The target is a 4Fe-4S binding protein, or possibly one domain of it: MGTWSTAKPVLKGKCTFCLFCWVFCPEGAISQDEANRKVTFNFEDCKGCGICVRECPTKAIEMVEVEGGR

The starting antibody Fv, with heavy (H:) and light (L:) chains each numbered sequentially: VH: QVQLVQSGAEVKKPGASVKVSCKVSGYTITNLIIHWVRQAPGKGLEWMGGFNARTRLAIYAQKFQGRVTMTEDTSTDTAYMELSSLRSEDTAVYYCATTDLSSSSLVAMDPWGRGTLVTVSS VL: QSALTQPPSASGSPGQSVTISCTGTSSDIGGHDYVSWYQQHPGKAPKLMIYEVSKRASGVPDRFSGSKSGNTASLTVSGLQAEDEADYYCSSADYIIASIVFGTGTKVTVL

A model of the two together, with the target as the first chain:
């Protein structure tokens, strides 16, 4: 059985480090990069729900397809 | 329907702390952001912070950073807000309000608790 | 900015319309569509009326409508009824100060 594509968040725009996505992620899959004042995503913990995209006020986060092998 | 039942009114002296509770029924607290919003008598609404009950992460408004703690007890579906080092200007009605992560945006708070009056006087 | 600016009061006769402004900055109202409106009767908790600028919350009659242009959001209440007499607050998210912000409030009186 092959794998299927899943959508995962990536930072495509300017993050203002407001941390709304970080606090609202239901899986705790977002981390703070304080040195660069941006957020990062743990794809292993992320379930692809898209809440972070919806809640980003600058629309800096986009969902992209991440394909597994096979 | 989600219903929010808050703890009763409190009278505190300056320098004390207060812990207000917000019991959630009719829905699991772990699908909600719990906001805390206060309103001084005759004044407007002031957001204090938001708490993700699933991950237990919180974001606090800068004005309250260091004085406010937001927590929960999943076994009782109850959220808590504790405000320390109370001053007379902290006299207000304290509301809990929710955002449903599955259907709403961050500034769409529905429903609200009925509020808890905290009076700080010497 | 810690608060969005609203007129302190507005009034109209039954059946008329009132429009309440809510002015912020490019970091809140002007920057995105996270704008909500709340109604608060005396002694009661706020009630969500409008979210995402113009979407009505469940059970809110269609005589309540919202819009925005630039840094200013507007709530229009048409066909005024006595029960519409209340305080109204706008709200947005400010992505620079990392906060949900409320407007200063508008008391609507039905004459």
């Amino acid at each position: 059985m092959g794998t299927w594509s899943t959508a995962k968040p990536v930072l495509k725009g300017k993050c203002t480090f407001c941390l709304f996505c970080w606090v609202f992620c239901p899986e705790g899959a977002i981390s703070q990069d304080e040195a660069n004042r941006k957020v990062t995503f743990n794809f292993e913990d992320c379930k692809g729900c898209g809440i972070c995209v919806r809640e980003c006020p600058t629309k800096a986060i986009e969902m992209v397809e991440v394909e597994g092998g096979r | 329907q989600v219903q929010l039942v808050q703890s009763g009114a409190e009278v505190k002296k300056p320098g004390a702390s207060v812990k207000v509770s917000c019991k959630v029924s009719g829905y699991t607290i772990t699908n909600l952001i719990i906001h805390w919003v206060r309103q001084a008598p005759g004044k407007g609404l002031e957001w204090m912070g938001g708490f993700n009950a699933r991950t237990r992460l919180a974001i606090y408004a800068q004005k309250f950073q260091g004085r406010v703690t937001m927590t929960e007890d999943t076994s009782t579906d109850t959220a808590y807000m504790e405000l320390s080092s109370l001053r007379s200007e902290d006299t207000a009605v304290y509301y809990c309000a929710t955002t449903d992560l599955s259907s709403s945006s961050l500034v769409a708070m529905d429903p609200w608790g009925r509020g808890t009056l905290v009076t700080v006087s010497s | 900015q810690s608060a969005l600016t609203q007129p302190p009061s507005a009034s109209g006769s039954p059946g008329q319309s009132v429009t309440i402004s809510c002015t912020g900055t490019s970091s809140d109202i002007g920057g995105h569509d996270y704008v909500s409106w709340y109604q608060q009767h005396p002694g009661k908790a706020p009630k969500l009326m409008i979210y995402e600028v113009s979407k009505r919350a469940s059970g809110v009659p269609d005589r309540f409508s919202g819009s925005k242009s630039g840094n200013t959001a507007s709530l229009t209440v048409s066909g005024l009824q006595a029960e519409d007499e209340a305080d109204y607050y706008c709200s947005s998210a400010d992505y620079i100060i990392a906060s949900i912000v409320f407007g200063t409030g508008t008391k609507v009186t039905v004459l």

All structures and outcomes here come from computed predictions, not measurements.

The first step is H:I59Y + H:S105R + L:A98F. H:I59 rests on target L19, F20 and V23, H:S105 grazes target E55, and L:A98 touches target C18. Which is predicted to bind more tightly, this variant or the starting design? The starting design, by far. The variant cannot be placed reliably on the target. All three side chains grow, so crowding is plausible, though none can be singled out.

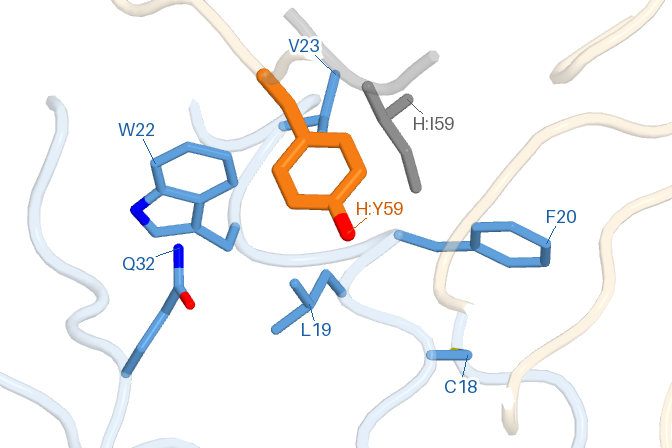
H:I59Y near target L19, F20 and V23, with the old side chain gray, the new one orange and target residues blue. These views use one predicted model apiece and draw its polar contacts as dashes; some don't hold up in repeat predictions, and the text doesn't count them.

Next comes H:I33V + L:H32Q + L:Y95W. H:I33 contacts target F24, L:H32 contacts P57, and L:Y95 lies against T16, C18, P57 and T58, hydrogen-bonding to T16 through its backbone. Does this make a better or a worse predicted binder? A worse one. Its pose is uncertain, so contacts cannot explain the loss.

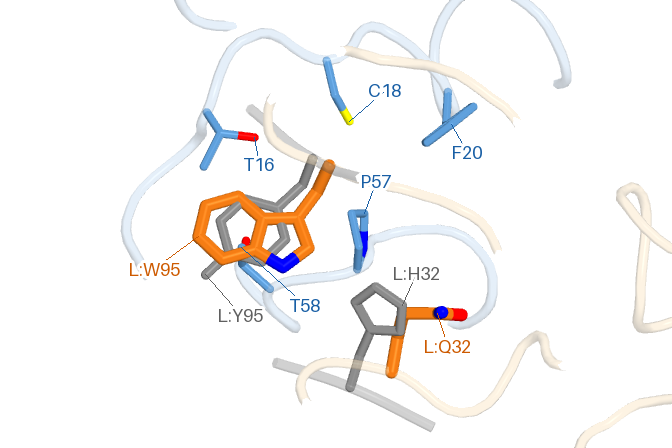
L:Y95W and L:H32Q beside target T16, C18, P57 and T58.

H:I33L alone changes the isoleucine on target F24. Does it improve predicted binding? No, binding is about the same. Leucine keeps F24 and also reaches V23, suggesting that either similarly sized hydrocarbon serves here. The starting design remains the running best.

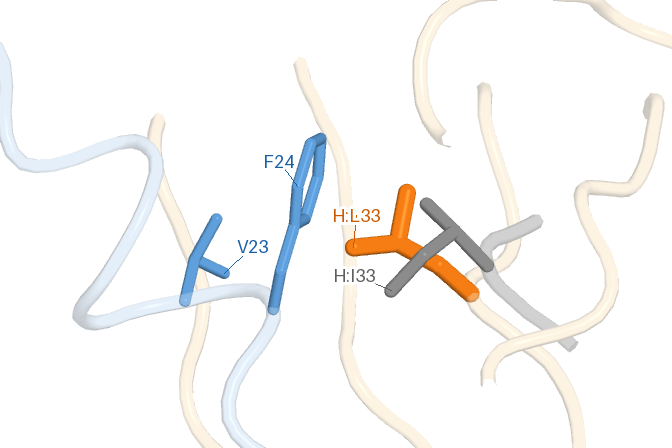
H:I33L with target V23 and F24.

H:G50F + H:N52W + H:R54Y alters the second heavy-chain loop. H:G50 skims target V23, H:N52 hydrogen-bonds to the backbone of V23 and C25, and H:R54 lies on P26 and forms a salt bridge with E27. In which direction does this push predicted binding? Downward. No dependable pose emerges. Three aromatic side chains may be too bulky here, and they also replace two polar anchors.

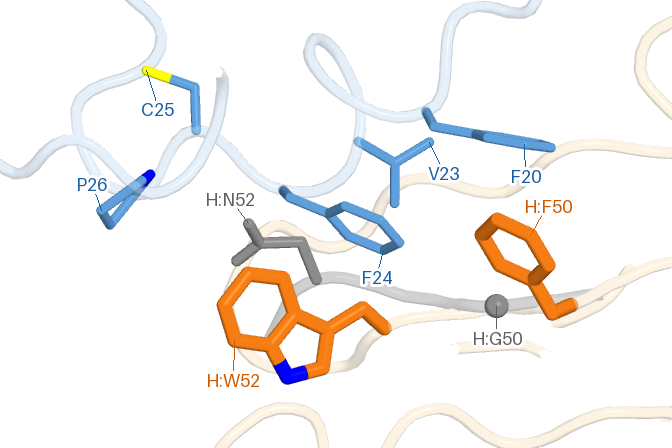
H:N52W and H:G50F near target V23, F24 and C25.

In H:L57K + H:V107W + L:Y34H, H:L57 starts on target W22 and H:V107 has no lasting contact. L:Y34 touches target E55 and P57 and hydrogen-bonds to the backbone of target R54. True or false: the variant and the running best are predicted to bind about equally? False; the variant does better and becomes the running best.

H:W107 spans target F20, F24, E55 and P57 and hydrogen-bonds to E55. L:H34 now bonds to the E55 backbone, while H:K57 keeps W22 and bonds to the I30 backbone. H:L101 gives up target F24 and R54. Tryptophan, with a broad ring and a hydrogen-bond donor, plausibly suits this partly aromatic, partly acidic patch, but the three substitutions share the credit.

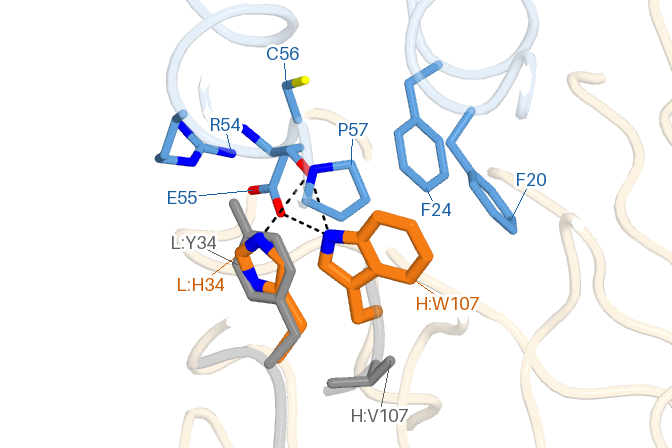
L:Y34H and H:V107W among target F20, F24, E55 and P57.

Now take H:L106E + L:S99R. H:L106 sits against target F24 and E55, with a backbone hydrogen bond to E55, and L:S99 brushes F20. Does the variant or the running best have the tighter predicted binding? The running best, by a wide margin. H:E106 forms a salt bridge with target R54, but leaves F24 and sits near the like charge of E55. L:R99 still only brushes F20. Repulsion and lost hydrophobic packing probably outweigh the new charge pair.

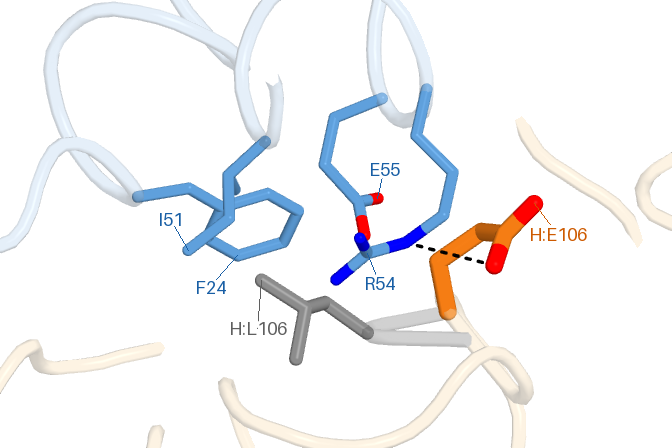
H:L106E with target F24, I51, R54 and E55.

Consider H:I59V + H:S105T + L:I100V. H:I59 covers target L19, F20 and V23, H:S105 grazes target R54 and E55, and L:I100 has no regular partner. Would you expect a better or a worse binder? The prediction is far worse. H:V59 touches W22 and V23 but loses L19 and F20, and the other two new residues make no stable contact. H:S103 and H:S104 lose their backbone hydrogen bonds to target R54. Both less hydrophobic coverage and a disturbed third heavy-chain loop could contribute.

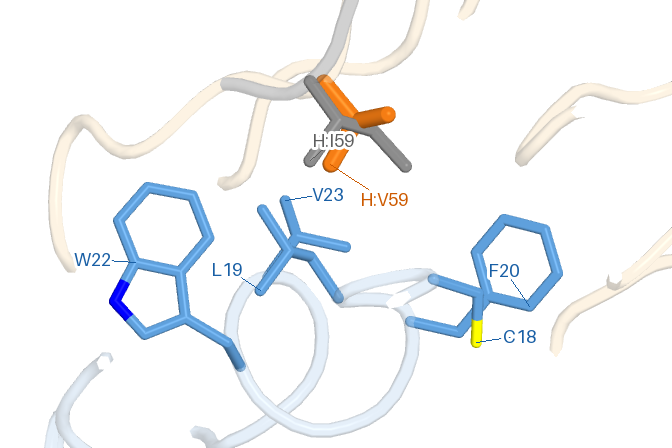
H:I59V near target L19, F20, W22 and V23.

H:R54H + H:S105A + L:A98I replaces the arginine on target P26 and E27, the serine grazing target R54 and E55, and the alanine on C18. Is this a predicted improvement? No, a regression. H:H54 bonds to the P26 backbone but loses the salt bridge, H:A105 makes no lasting contact, and L:I98 simply keeps C18. H:S104 also releases target R54, so the cost may be spread over several sites.

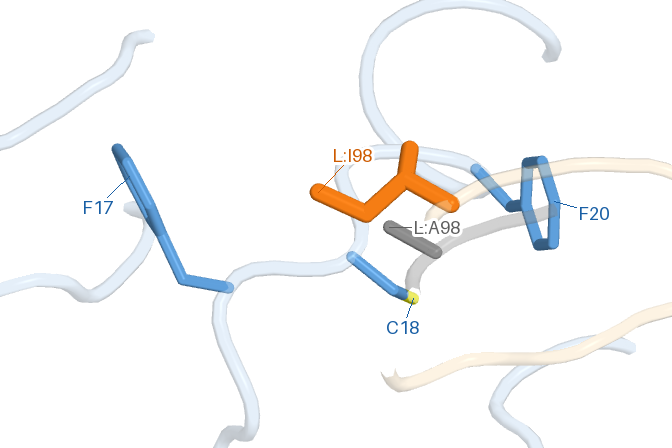
L:A98I beside target F17, C18 and F20.

H:W107S + L:D94W changes the tryptophan spanning target F20, F24, E55 and P57, and an aspartate at the fringe of F20. Which way does predicted binding move? Sharply downward. H:S107 only skims F24 and E55, and L:W94 remains peripheral. Losing the large ring's contacts is the likeliest cause, and a tryptophan at this other position does not replace them.

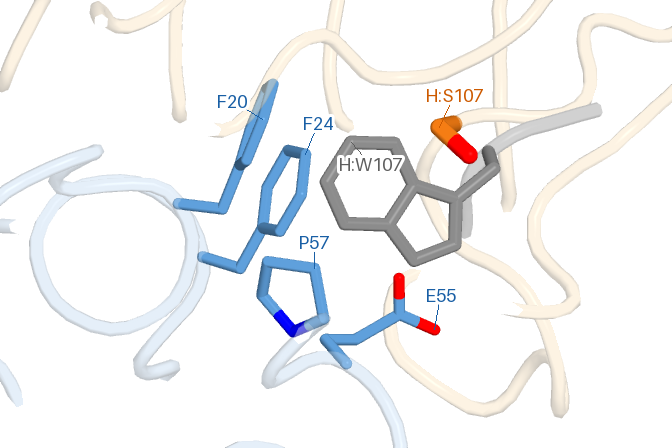
H:W107S with target F20, F24, E55 and P57.

H:S105D + L:I100V changes the serine grazing target R54 and E55 and an isoleucine with no steady contact. Is it true that predicted binding stays about equal? No, the variant is worse. Neither new residue holds on to the target, yet H:R54 loses its salt bridge and L:H34 its bond to E55. The effect may be indirect, through loop shape or added negative charge near E55.

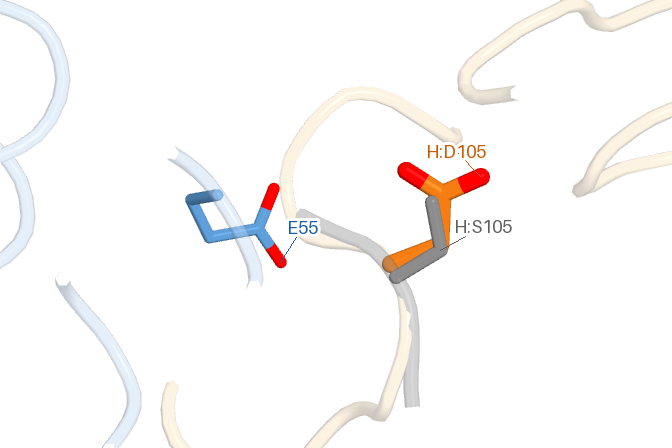
H:S105D and target E55.

In L:G31Q + L:I100M, the glycine only just reaches target P57 and the isoleucine has no consistent partner. Which is predicted to bind more tightly, the variant or the running best? Neither; they look equivalent, and the running best stays. L:Q31 touches P57 and bonds to its backbone, while L:M100 makes no stable contact. H:W107 loses packing on E55 and P57 and L:H34 loses its hydrogen bond, perhaps cancelling the gain.

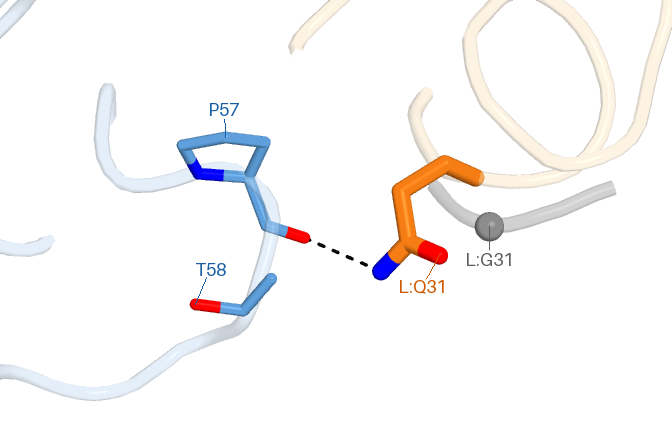
L:G31Q beside target P57 and T58.

H:N52V + L:H34Y replaces the asparagine bonded to the backbone of target V23 and C25, and the histidine that bonds to the E55 backbone and touches P57. Is the predicted binder better or worse? Much worse. H:V52 contacts V23 and F24, but its side chain cannot hydrogen-bond. L:Y34 bonds to the backbone of target R54 again and lacks the P57 contact. The lost asparagine bonds are a likely cost, though the tyrosine may add to it.

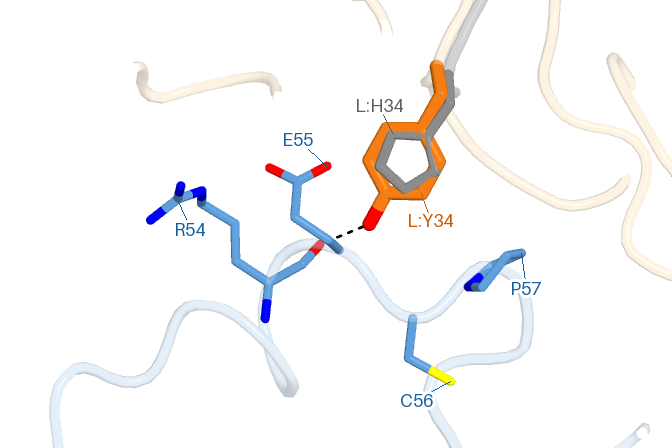
L:H34Y with target R54, E55, C56 and P57.

H:S103I + H:S105D alters two serines: H:S103 hydrogen-bonds through its backbone to target R54, and H:S105 grazes that arginine and E55. Does predicted binding improve? No, it declines. Neither replacement keeps a steady contact, H:W107 loses P57, and H:N52 loses its bond to C25. These serines may help the loop adopt a shape that fits the target.

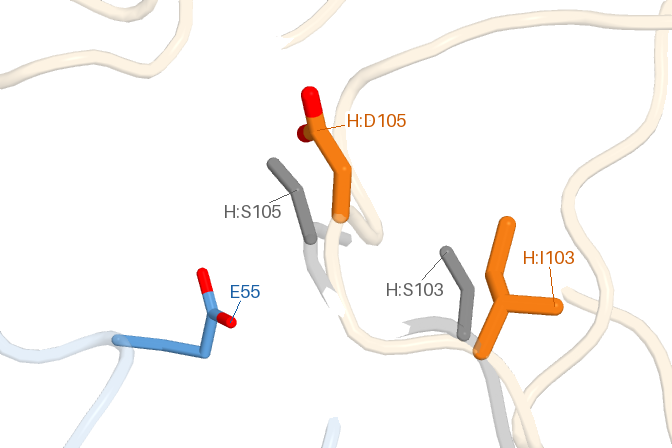
H:S105D and H:S103I with target E55.

L:Y95E replaces a tyrosine that now touches target T16, P57 and T58, with a backbone hydrogen bond to T16. Where does this push predicted binding? Upward, and the variant becomes the running best. L:E95 keeps all the same contacts, so they do not explain the gain. An aromatic ring appears unnecessary beside these threonines, and glutamate's hydrocarbon stem may provide enough packing.

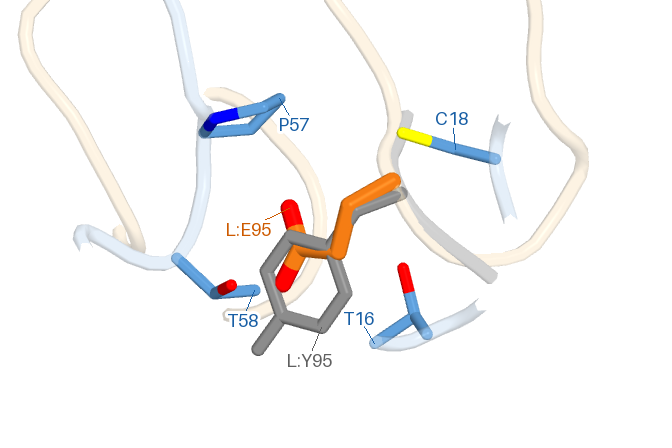
L:Y95E among target T16, C18, P57 and T58.

H:K57L + H:A108P changes the lysine, by now touching only target W22, and an alanine with no regular contact. True or false: predicted binding is about unchanged? False; it improves, and both substitutions are kept. H:L57 stays on W22 and H:P108 makes no steady contact, while L:I96 gains T16 and L:I100 gains F20. Leucine may suit the aromatic ring, or proline may stiffen the loop beside H:W107; this step cannot separate the two.

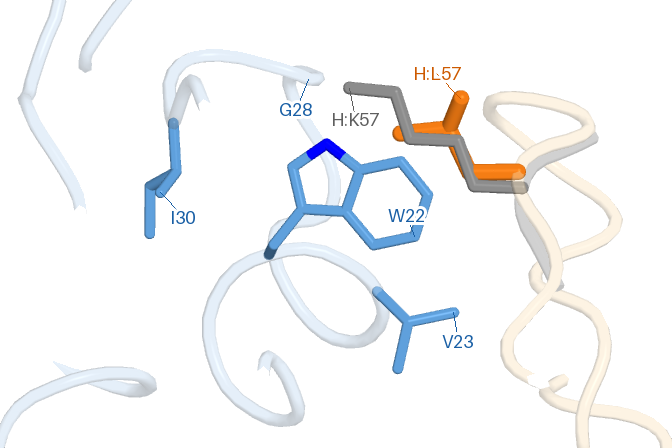
H:K57L near target W22, V23, G28 and I30.

This design is the best overall, with a confidently modelled interface and far better predicted binding than the start. It carries H:V107W + H:A108P + L:Y34H + L:Y95E, with H:L57 restored: VH: QVQLVQSGAEVKKPGASVKVSCKVSGYTITNLIIHWVRQAPGKGLEWMGGFNARTRLAIYAQKFQGRVTMTEDTSTDTAYMELSSLRSEDTAVYYCATTDLSSSSLWPMDPWGRGTLVTVSS VL: QSALTQPPSASGSPGQSVTISCTGTSSDIGGHDHVSWYQQHPGKAPKLMIYEVSKRASGVPDRFSGSKSGNTASLTVSGLQAEDEADYYCSSADEIIASIVFGTGTKVTVL

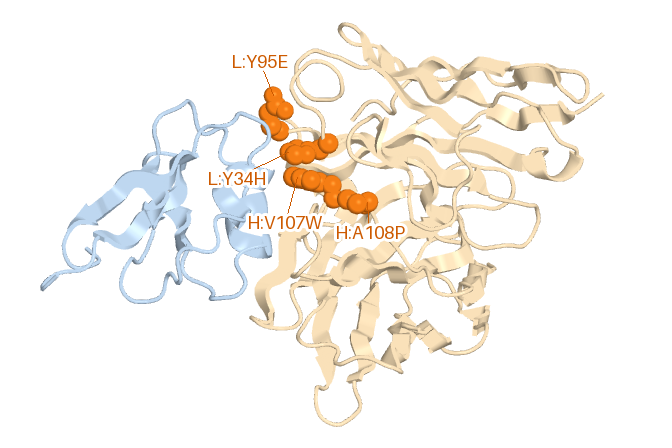
The final complex, with the target pale blue, the binder pale orange and side chains that differ from the start as orange spheres.

The predictions favor hydrophobic coverage of target L19, F20, W22, V23 and F24. H:I59 and H:L57 supply part of it, along with isoleucine or leucine at H:33, leucine at H:106 and a tryptophan at H:107 that also reaches target E55 and P57. Around this patch, they favor hydrogen bonds to the target's backbone, from H:N52 to V23 and C25 and from L:H34 to E55. Serines at H:103 and H:104 hold target R54 through their own backbones, and glutamate is preferred to tyrosine at L:95, beside target T16 and T58.

The predictions argue against acidic side chains at H:105 or H:106 near target E55, shrinking H:W107, resizing H:I59, replacing H:N52 or H:S105, and introducing several bulky residues at once. These cautions come from combined substitutions, so the cost of each one alone is uncertain.